# Shaping a minibinder against a cupin protein

The starting design is a 64-residue minibinder that rests its first and third helices and its C-terminal loop against a cupin domain-containing protein from Pseudomonadota.

Target: MDDRLSTFIDEADAYAQCEAAGYTAHKFDFPAEENEAHWHDFDSLTFVTSGVLTIFDVEKGTSYACGAGTKIIGQKGFAHREKSDGFSAIIGFAEDPATLTQPINKPLPVTL

Starting design: SPPTPREREALDAVAQVQINIRGRSLAELRAEVAERIRGVPRAERWLERMLEQIERGENPLPRI

Predicted structure:
Amino acid sequence: MDDRLSTFIDEADAYAQCEAAGYTAHKFDFPAEENEAHWHDFDSLTFVTSGVLTIFDVEKGTSYACGAGTKIIGQKGFAHREKSDGFSAIIGFAEDPATLTQPINKPLPVTL
Amino acid sequence: SPPTPREREALDAVAQVQINIRGRSLAELRAEVAERIRGVPRAERWLERMLEQIERGENPLPRI
């Protein structure tokens, strides 16, 4: 199992895990989209609640199809790309999302 | 302290605005969430900050 993937039970569990970590959590509905490789300068947790989010790990050259019940650990500096036909998730941010430094999706190379 | 259910609903509505911006005016985005955030000052303040970022062409909560 990849160190970035884990599981969760339901929405209440996802919110509880974010609270325990001190993260600010919000629920989102994402339309179908595919983005380019990027990274973030903050830590996050993504709890997929419906649909399938495919995460491509740029450094390892692998991908993961993450369906409902999958927890994705978004360590700062993780270079990745995403694809989905639409999905919903609870996302926990280690920092207040209103204060994050733009651009949120930072281009490669990783410059932590 | 954790937000109340009403506060959580309002804050989530604001967070979703960034996901829904394609092809929408600021007035339309504001109108979509107005009733859901009414009376929740933190959500109202966050919406205004987010709309300013969108107006500058920024993406305050991108897909992760």

On binder helix 1, Arg8 lies against target Tyr15, while Asp12 and Gln16 hydrogen-bond to target His26 and the Asp29 backbone, respectively. Binder Ala15 and Ile19 cover the rings of target His26, Phe28 and Phe30. From helix 3, Trp46 meets target His26, Pro97 and Ala98. In the binder's tail, Arg63 forms a salt bridge with target Glu33, and Ile64 touches target Ile91 and Phe93.

Every structure and effect on binding here is computed, not measured. Each round mutates the reference, meaning the best design so far.

## 1. Q18M

Does it matter if Gln18, which has no lasting target contact, becomes methionine?

Result: Predicted affinity falls. The variant cannot be placed reliably on the target, and the contacts do not explain why.

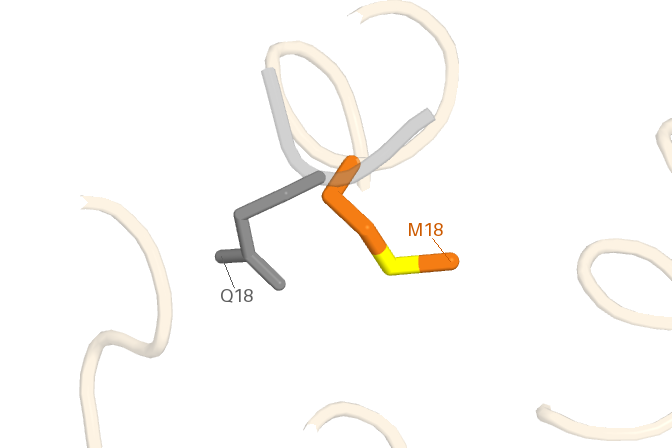
Q18M, with the old side chain gray and the new one orange; target residues, blue in close-ups, are too distant to appear here. In every panel, a dashed line is a polar contact in that particular model; the description keeps to bonds found in a majority of the models.

## 2. Q16I/R42P

What happens with isoleucine in helix 1 and proline in helix 3?

Result: The variant ranks far worse, with no dependable pose. Isoleucine cannot reproduce Gln16's side-chain hydrogen bond to the target Asp29 backbone. Binder Arg42 has no steady partner, but proline may disturb its helix.

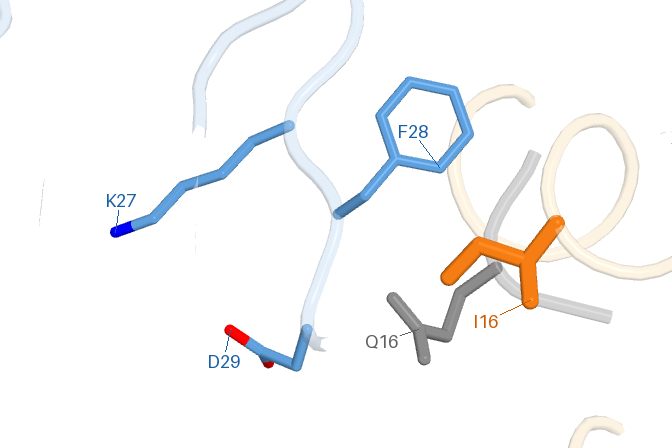
Q16I beside target Lys27, Phe28 and Asp29.

## 3. R8M/D12Q

How does helix 1 fare when two charged residues become neutral?

Result: Predicted binding is greatly reduced, and the binder's placement becomes uncertain. Glutamine can hydrogen-bond, but its extra length may misalign it with target His26, Asp12's partner. Methionine also replaces the arginine lying against target Tyr15.

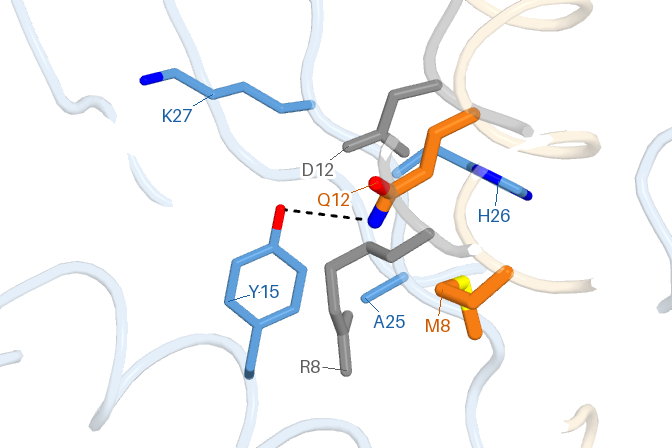
R8M/D12Q with target Tyr15, Ala25, His26 and Lys27.

## 4. Q16H/R49Y

What if each contacting helix receives a polar ring?

Result: This is a far poorer predicted binder, with no clear docking position. Histidine may lack the geometry for Gln16's bond to target Asp29. Binder Arg49 only grazes target Ala98, though tyrosine could still share the blame.

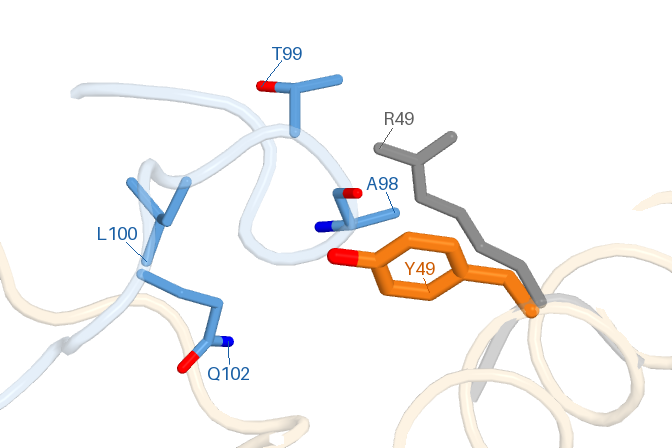
R49Y, laid onto the earlier pose, near target Ala98, Thr99, Leu100 and Gln102.

## 5. R8L/I19W

What do leucine and tryptophan do opposite the target's aromatic residues?

Result: Predicted affinity falls sharply, and no reliable complex emerges. Tryptophan may be too bulky where Ile19 fits against target Phe28 and Phe30. Leucine may also cover target Tyr15 less well than the long Arg8.

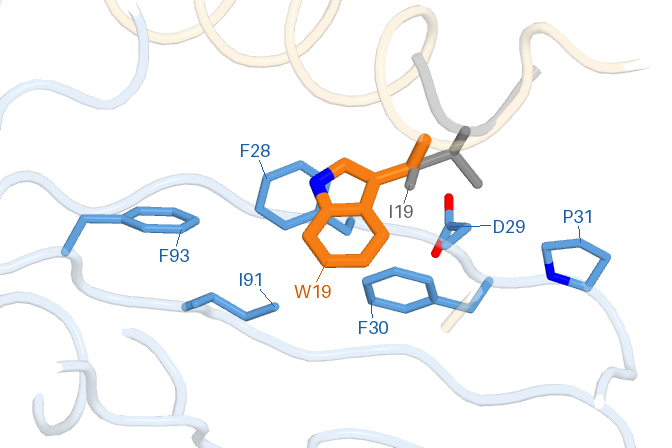
I19W, laid onto the earlier pose, among target Phe28, Phe30, Ile91 and Phe93.

## 6. W46F

What follows from shrinking the aromatic side chain on helix 3?

Result: Predicted binding is improved, and W46F enters the reference. Trp46 lies against target His26, Pro97 and Ala98, whereas Phe46 only brushes His26. Elsewhere, binder Pro2 reaches target Glu19 and binder Asp12 gains a hydrogen bond to target Tyr15, although Arg63 stops packing against target Glu33. The smaller ring may let helix 1 settle more favorably.

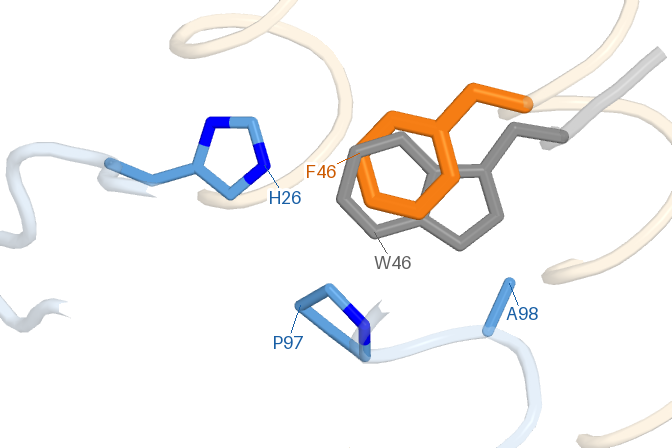
W46F beside target His26, Pro97 and Ala98.

## 7. L61N/I64N

How does the tail respond to two asparagines?

Result: The design ranks worse, and its pose shifts. Binder position 61 trades target Phe28 for Pro103, while position 64 leaves target His40 and Ile91 to skim Asn105. Binder Asn59 and Pro62 lose contacts with target Gln102 and Phe93, respectively. Polar amides probably suit the tail's largely nonpolar resting place poorly.

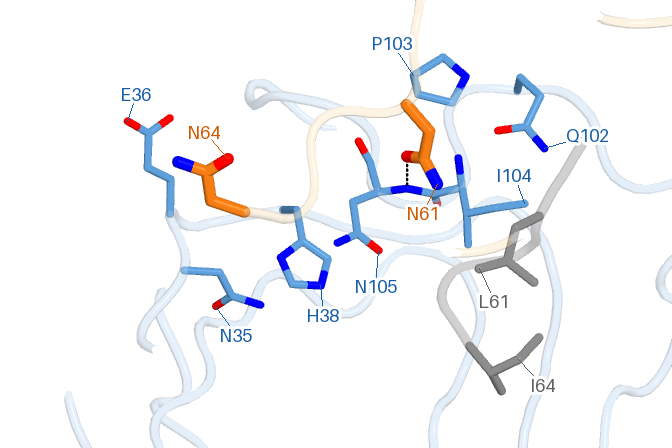
L61N/I64N, with the old binder laid onto the new pose, near target His38, Pro103 and Asn105.

## 8. R8L/N59S

What if leucine at position 8 is paired with serine in the tail?

Result: A much weaker binder is expected, and its pose is unresolved. Binder Asn59 bonds to target Gln102 through its backbone, which serine retains, so altered loop shape or the removal of Arg8 from target Tyr15 may be responsible.

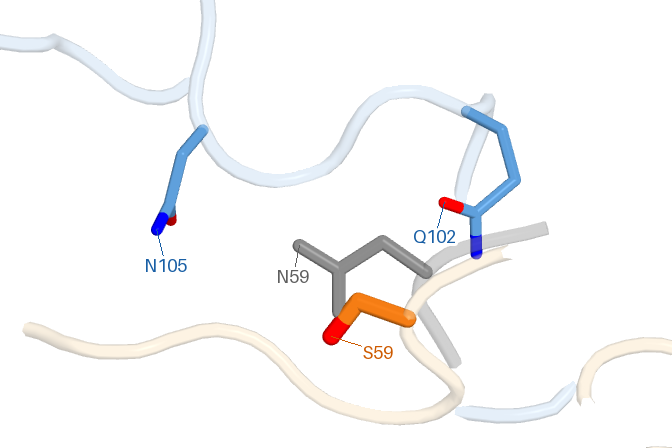
N59S near target Gln102 and Asn105.

## 9. I19M/N59Y

How do a flexible methionine and an aromatic tyrosine compare with the reference residues?

Result: Predicted affinity drops steeply, leaving no trustworthy pose. Methionine may fit target Phe28 and Phe30 less snugly than branched Ile19. Tyrosine may disfavor the loop shape that presents Asn59's backbone to target Gln102.

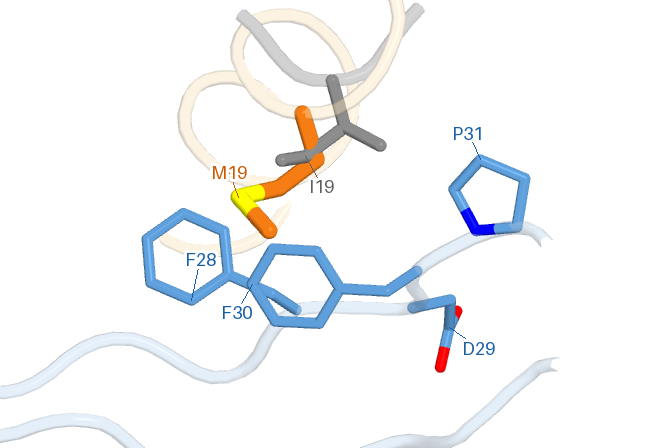
I19M, laid onto the earlier pose, beside target Phe28, Asp29, Phe30 and Pro31.

## 10. D12L/R63K

What happens when an acid turns nonpolar and one base replaces another?

Result: The variant ranks far worse and cannot be docked with confidence. Leucine cannot make Asp12's hydrogen bonds to target Tyr15, His26 and the Lys27 backbone. Lysine keeps the charge that Arg63 offers target Glu33, so it seems the milder change, though it is not tested alone.

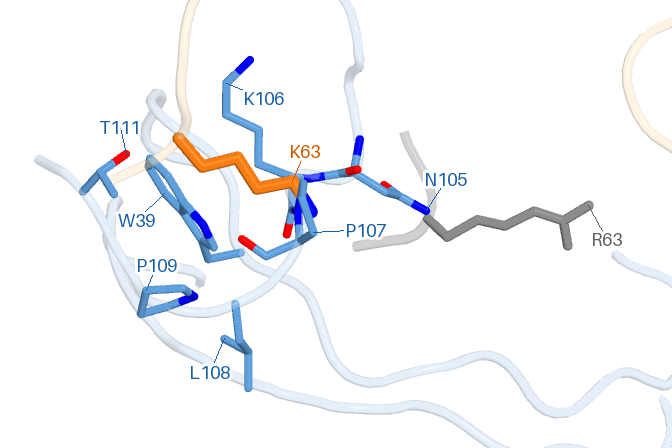
R63K, laid onto the earlier pose, near target Trp39, Asn105, Lys106 and Pro107.

## 11. D12Q/Q16F

What if both hydrogen-bonding positions on helix 1 change together?

Result: Predicted binding is much reduced, with no settled placement. Glutamine removes Asp12's charge and lengthens the side chain, while a phenylalanine ring cannot replace Gln16's bond to target Asp29. The helix plausibly loses its alignment with the target strand.

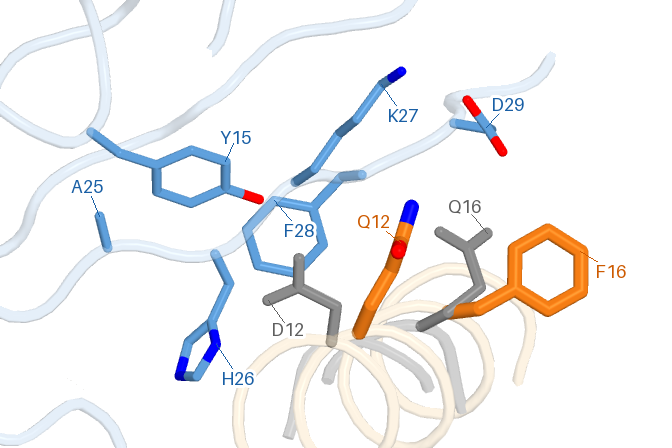
D12Q/Q16F, laid onto the earlier pose, facing target Tyr15, His26, Lys27 and Asp29.

## 12. Q18M/P62F

How does methionine at position 18 fare alongside a phenylalanine in the tail?

Result: Predicted affinity rises, and both mutations join the reference. Pro62 touches target Phe42, Phe93 and Ile104; Phe62 instead meets Phe28, Phe93 and Pro97, natural partners for an aromatic ring. Binder Met50 and Gln53 now engage target Ala98, and Arg63 again packs against target Glu33. Met18 makes no lasting contact, so Phe62 is the likelier contributor, although no variant isolates it.

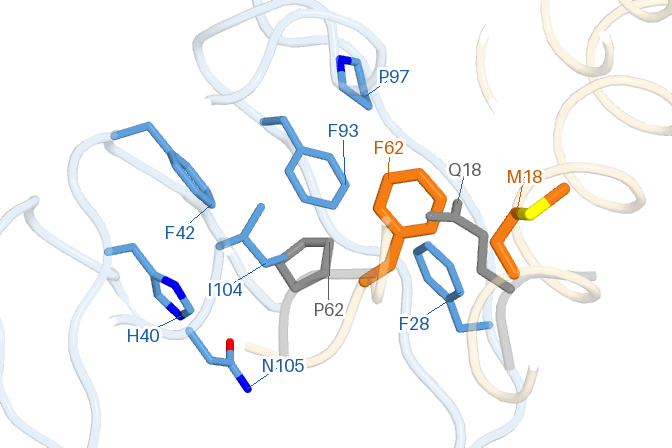
Q18M/P62F with target Phe28, Phe42, Phe93, Pro97 and Ile104.

## 13. I19F/E58A

What does another phenylalanine do, together with a trimmed loop residue?

Result: This is a poorer predicted binder. Phe19 keeps target Phe28 but exchanges Phe30 for Pro97, while Ala58 still touches target Gln102. Binder Ile64 loses its packing against target His40 and its backbone bond to His80, suggesting that the changes unseat the end of the tail.

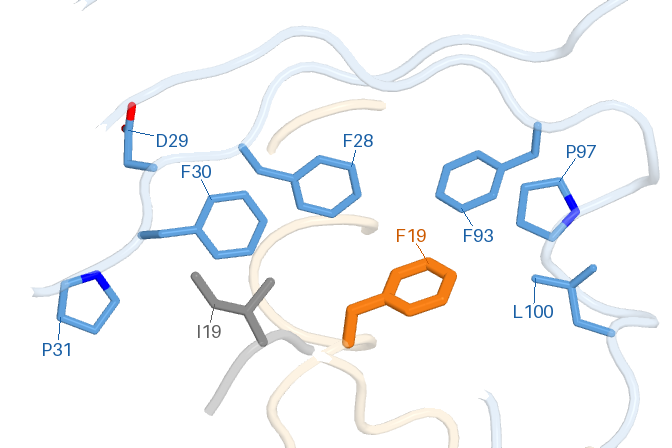
I19F among target Phe28, Phe30, Phe93 and Pro97.

## 14. D12I/I64N

What if a polar contact turns nonpolar and a nonpolar one turns polar?

Result: Predicted affinity falls a long way, and no convincing pose remains. Isoleucine cannot supply Asp12's hydrogen bonds, while asparagine probably matches target Phe42 and Ile91 less well than Ile64 does.

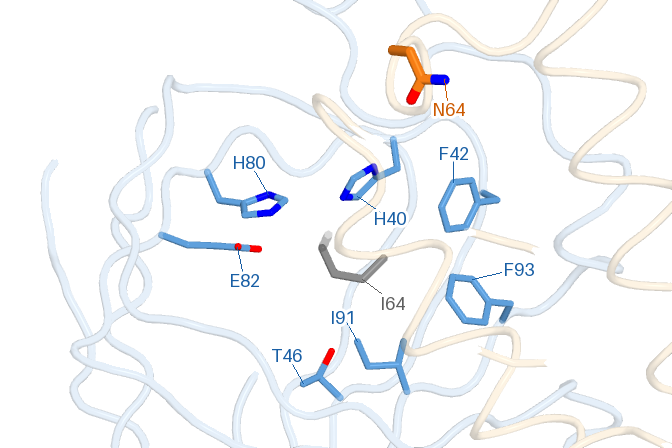
I64N, laid onto the earlier pose, among target His40, Phe42, His80 and Ile91.

## 15. F62R

How does arginine compare with phenylalanine at position 62?

Result: It ranks far worse. Arg62 finds no steady partner, giving up Phe62's packing against target Phe28, Phe93 and Pro97, probably because charge suits this nonpolar patch badly. The pose shifts: binder Pro60 gains target Leu100 and Ile104, but helix 3 loses contacts with target Asp96 and Ala98.

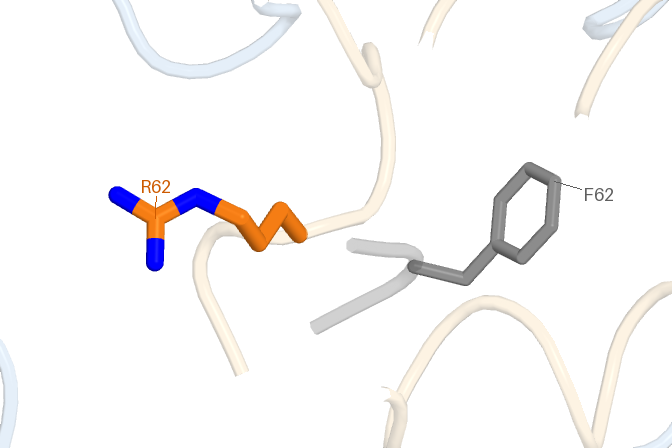
F62R, with the old binder laid onto the new pose and no target residue near enough to draw.

## 16. F46D/Q53M

What happens when helix 3 takes an aspartate and a methionine?

Result: The variant is expected to be a much weaker binder. Asp46 loses Phe46's contact with target His26, and Met53 rests against target Ala98 without Gln53's hydrogen bond to its backbone. Binder Met50, Arg63 and Ile64 also lose packing. Either mutation could be loosening the helix's hold.

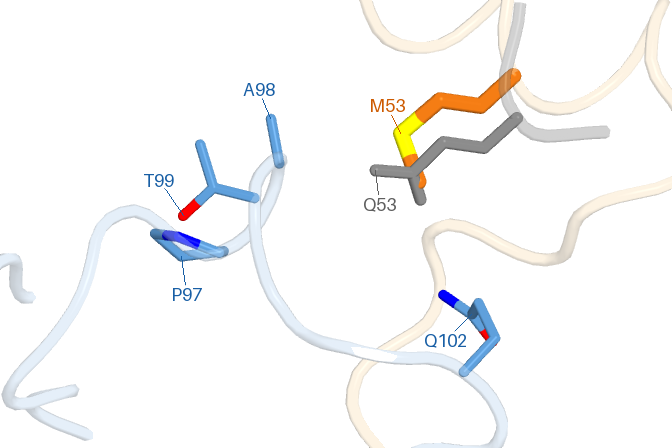
Q53M beside target Pro97, Ala98, Thr99 and Gln102.

## 17. R42A/I64V

What comes of shortening a helix 3 arginine and the terminal isoleucine?

Result: Predicted binding is greatly improved, and this becomes the reference. Ile64 lies against target His40, Phe42 and Ile91; Val64 instead nestles against Thr46, Leu53, Glu82 and Phe87. Its backbone keeps the hydrogen bonds to target His38, His40 and His80 and adds one to Glu82. Binder Phe46 gains target Pro97, and binder Leu61 and Arg63 gain contacts with target Asn105. One carbon fewer may let the terminus fit this pocket. Binder position 42 has no steady contact before or after, but alanine could contribute by stabilizing its helix.

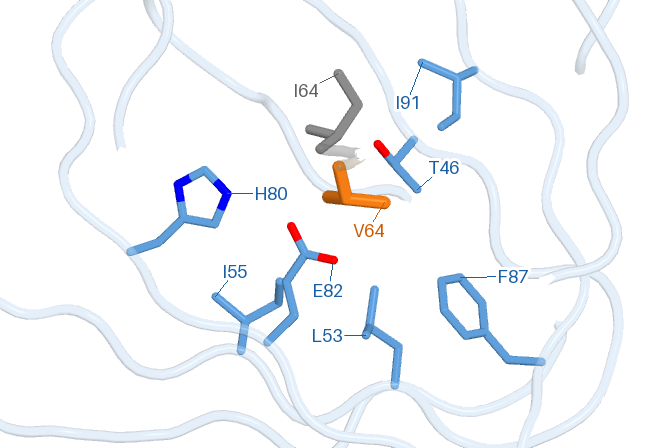
I64V among target Thr46, Leu53, His80, Glu82 and Phe87.

## 18. F62M/V64R

How does the tail behave with two long, flexible side chains?

Result: Predicted affinity falls sharply. Neither Met62 nor Arg64 holds a steady contact, so the packing of Phe62 and Val64 and the terminal hydrogen bonds disappear. The binder shifts, bringing Pro60 to target Leu100 and Ile104 and Leu61 to target Pro97, while helix 3 sheds contacts. Arginine is probably too large for the pocket, and methionine lacks the flat ring.

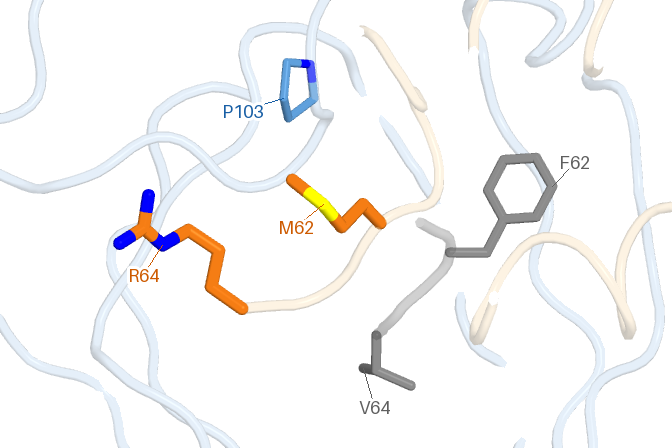
F62M/V64R, with the old binder laid onto the new pose, near target Pro103.

## What this target wants

The best design comes from round 17. It carries Q18M/R42A/W46F/P62F/I64V, ranks far better than the start and has a confidently predicted interface.

Final design: SPPTPREREALDAVAQVMINIRGRSLAELRAEVAERIRGVPAAERFLERMLEQIERGENPLFRV

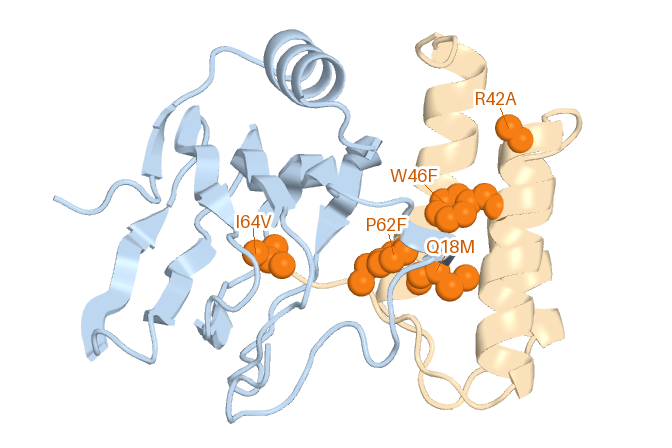
The final complex, with the target pale blue, the binder pale orange and side chains that differ from the start as orange spheres.

On helix 1, the predictions favor keeping Asp12 and Gln16 to hydrogen-bond along the target strand, Arg8 against target Tyr15, and compact, nonpolar Ala15 and Ile19 over the strand's rings. Every variant altering binder position 8, 12, 16 or 19 ranks lower, though each carries two mutations.

On helix 3, they favor phenylalanine over tryptophan at position 46. Beside it, binder Arg49 pairs with target Asp96, and binder Met50 and Gln53 hold target Ala98.

In the tail, they favor an aromatic ring at position 62 against target Phe28, Phe93, Pro97 and Ile104, and Arg63 opposite target Glu33. Position 64 does best with a small, nonpolar valine whose backbone reaches the target's histidines.

The predictions argue against removing helix 1's hydrogen-bonding groups, enlarging binder position 19, or placing charged or polar side chains at binder positions 46, 62 and 64.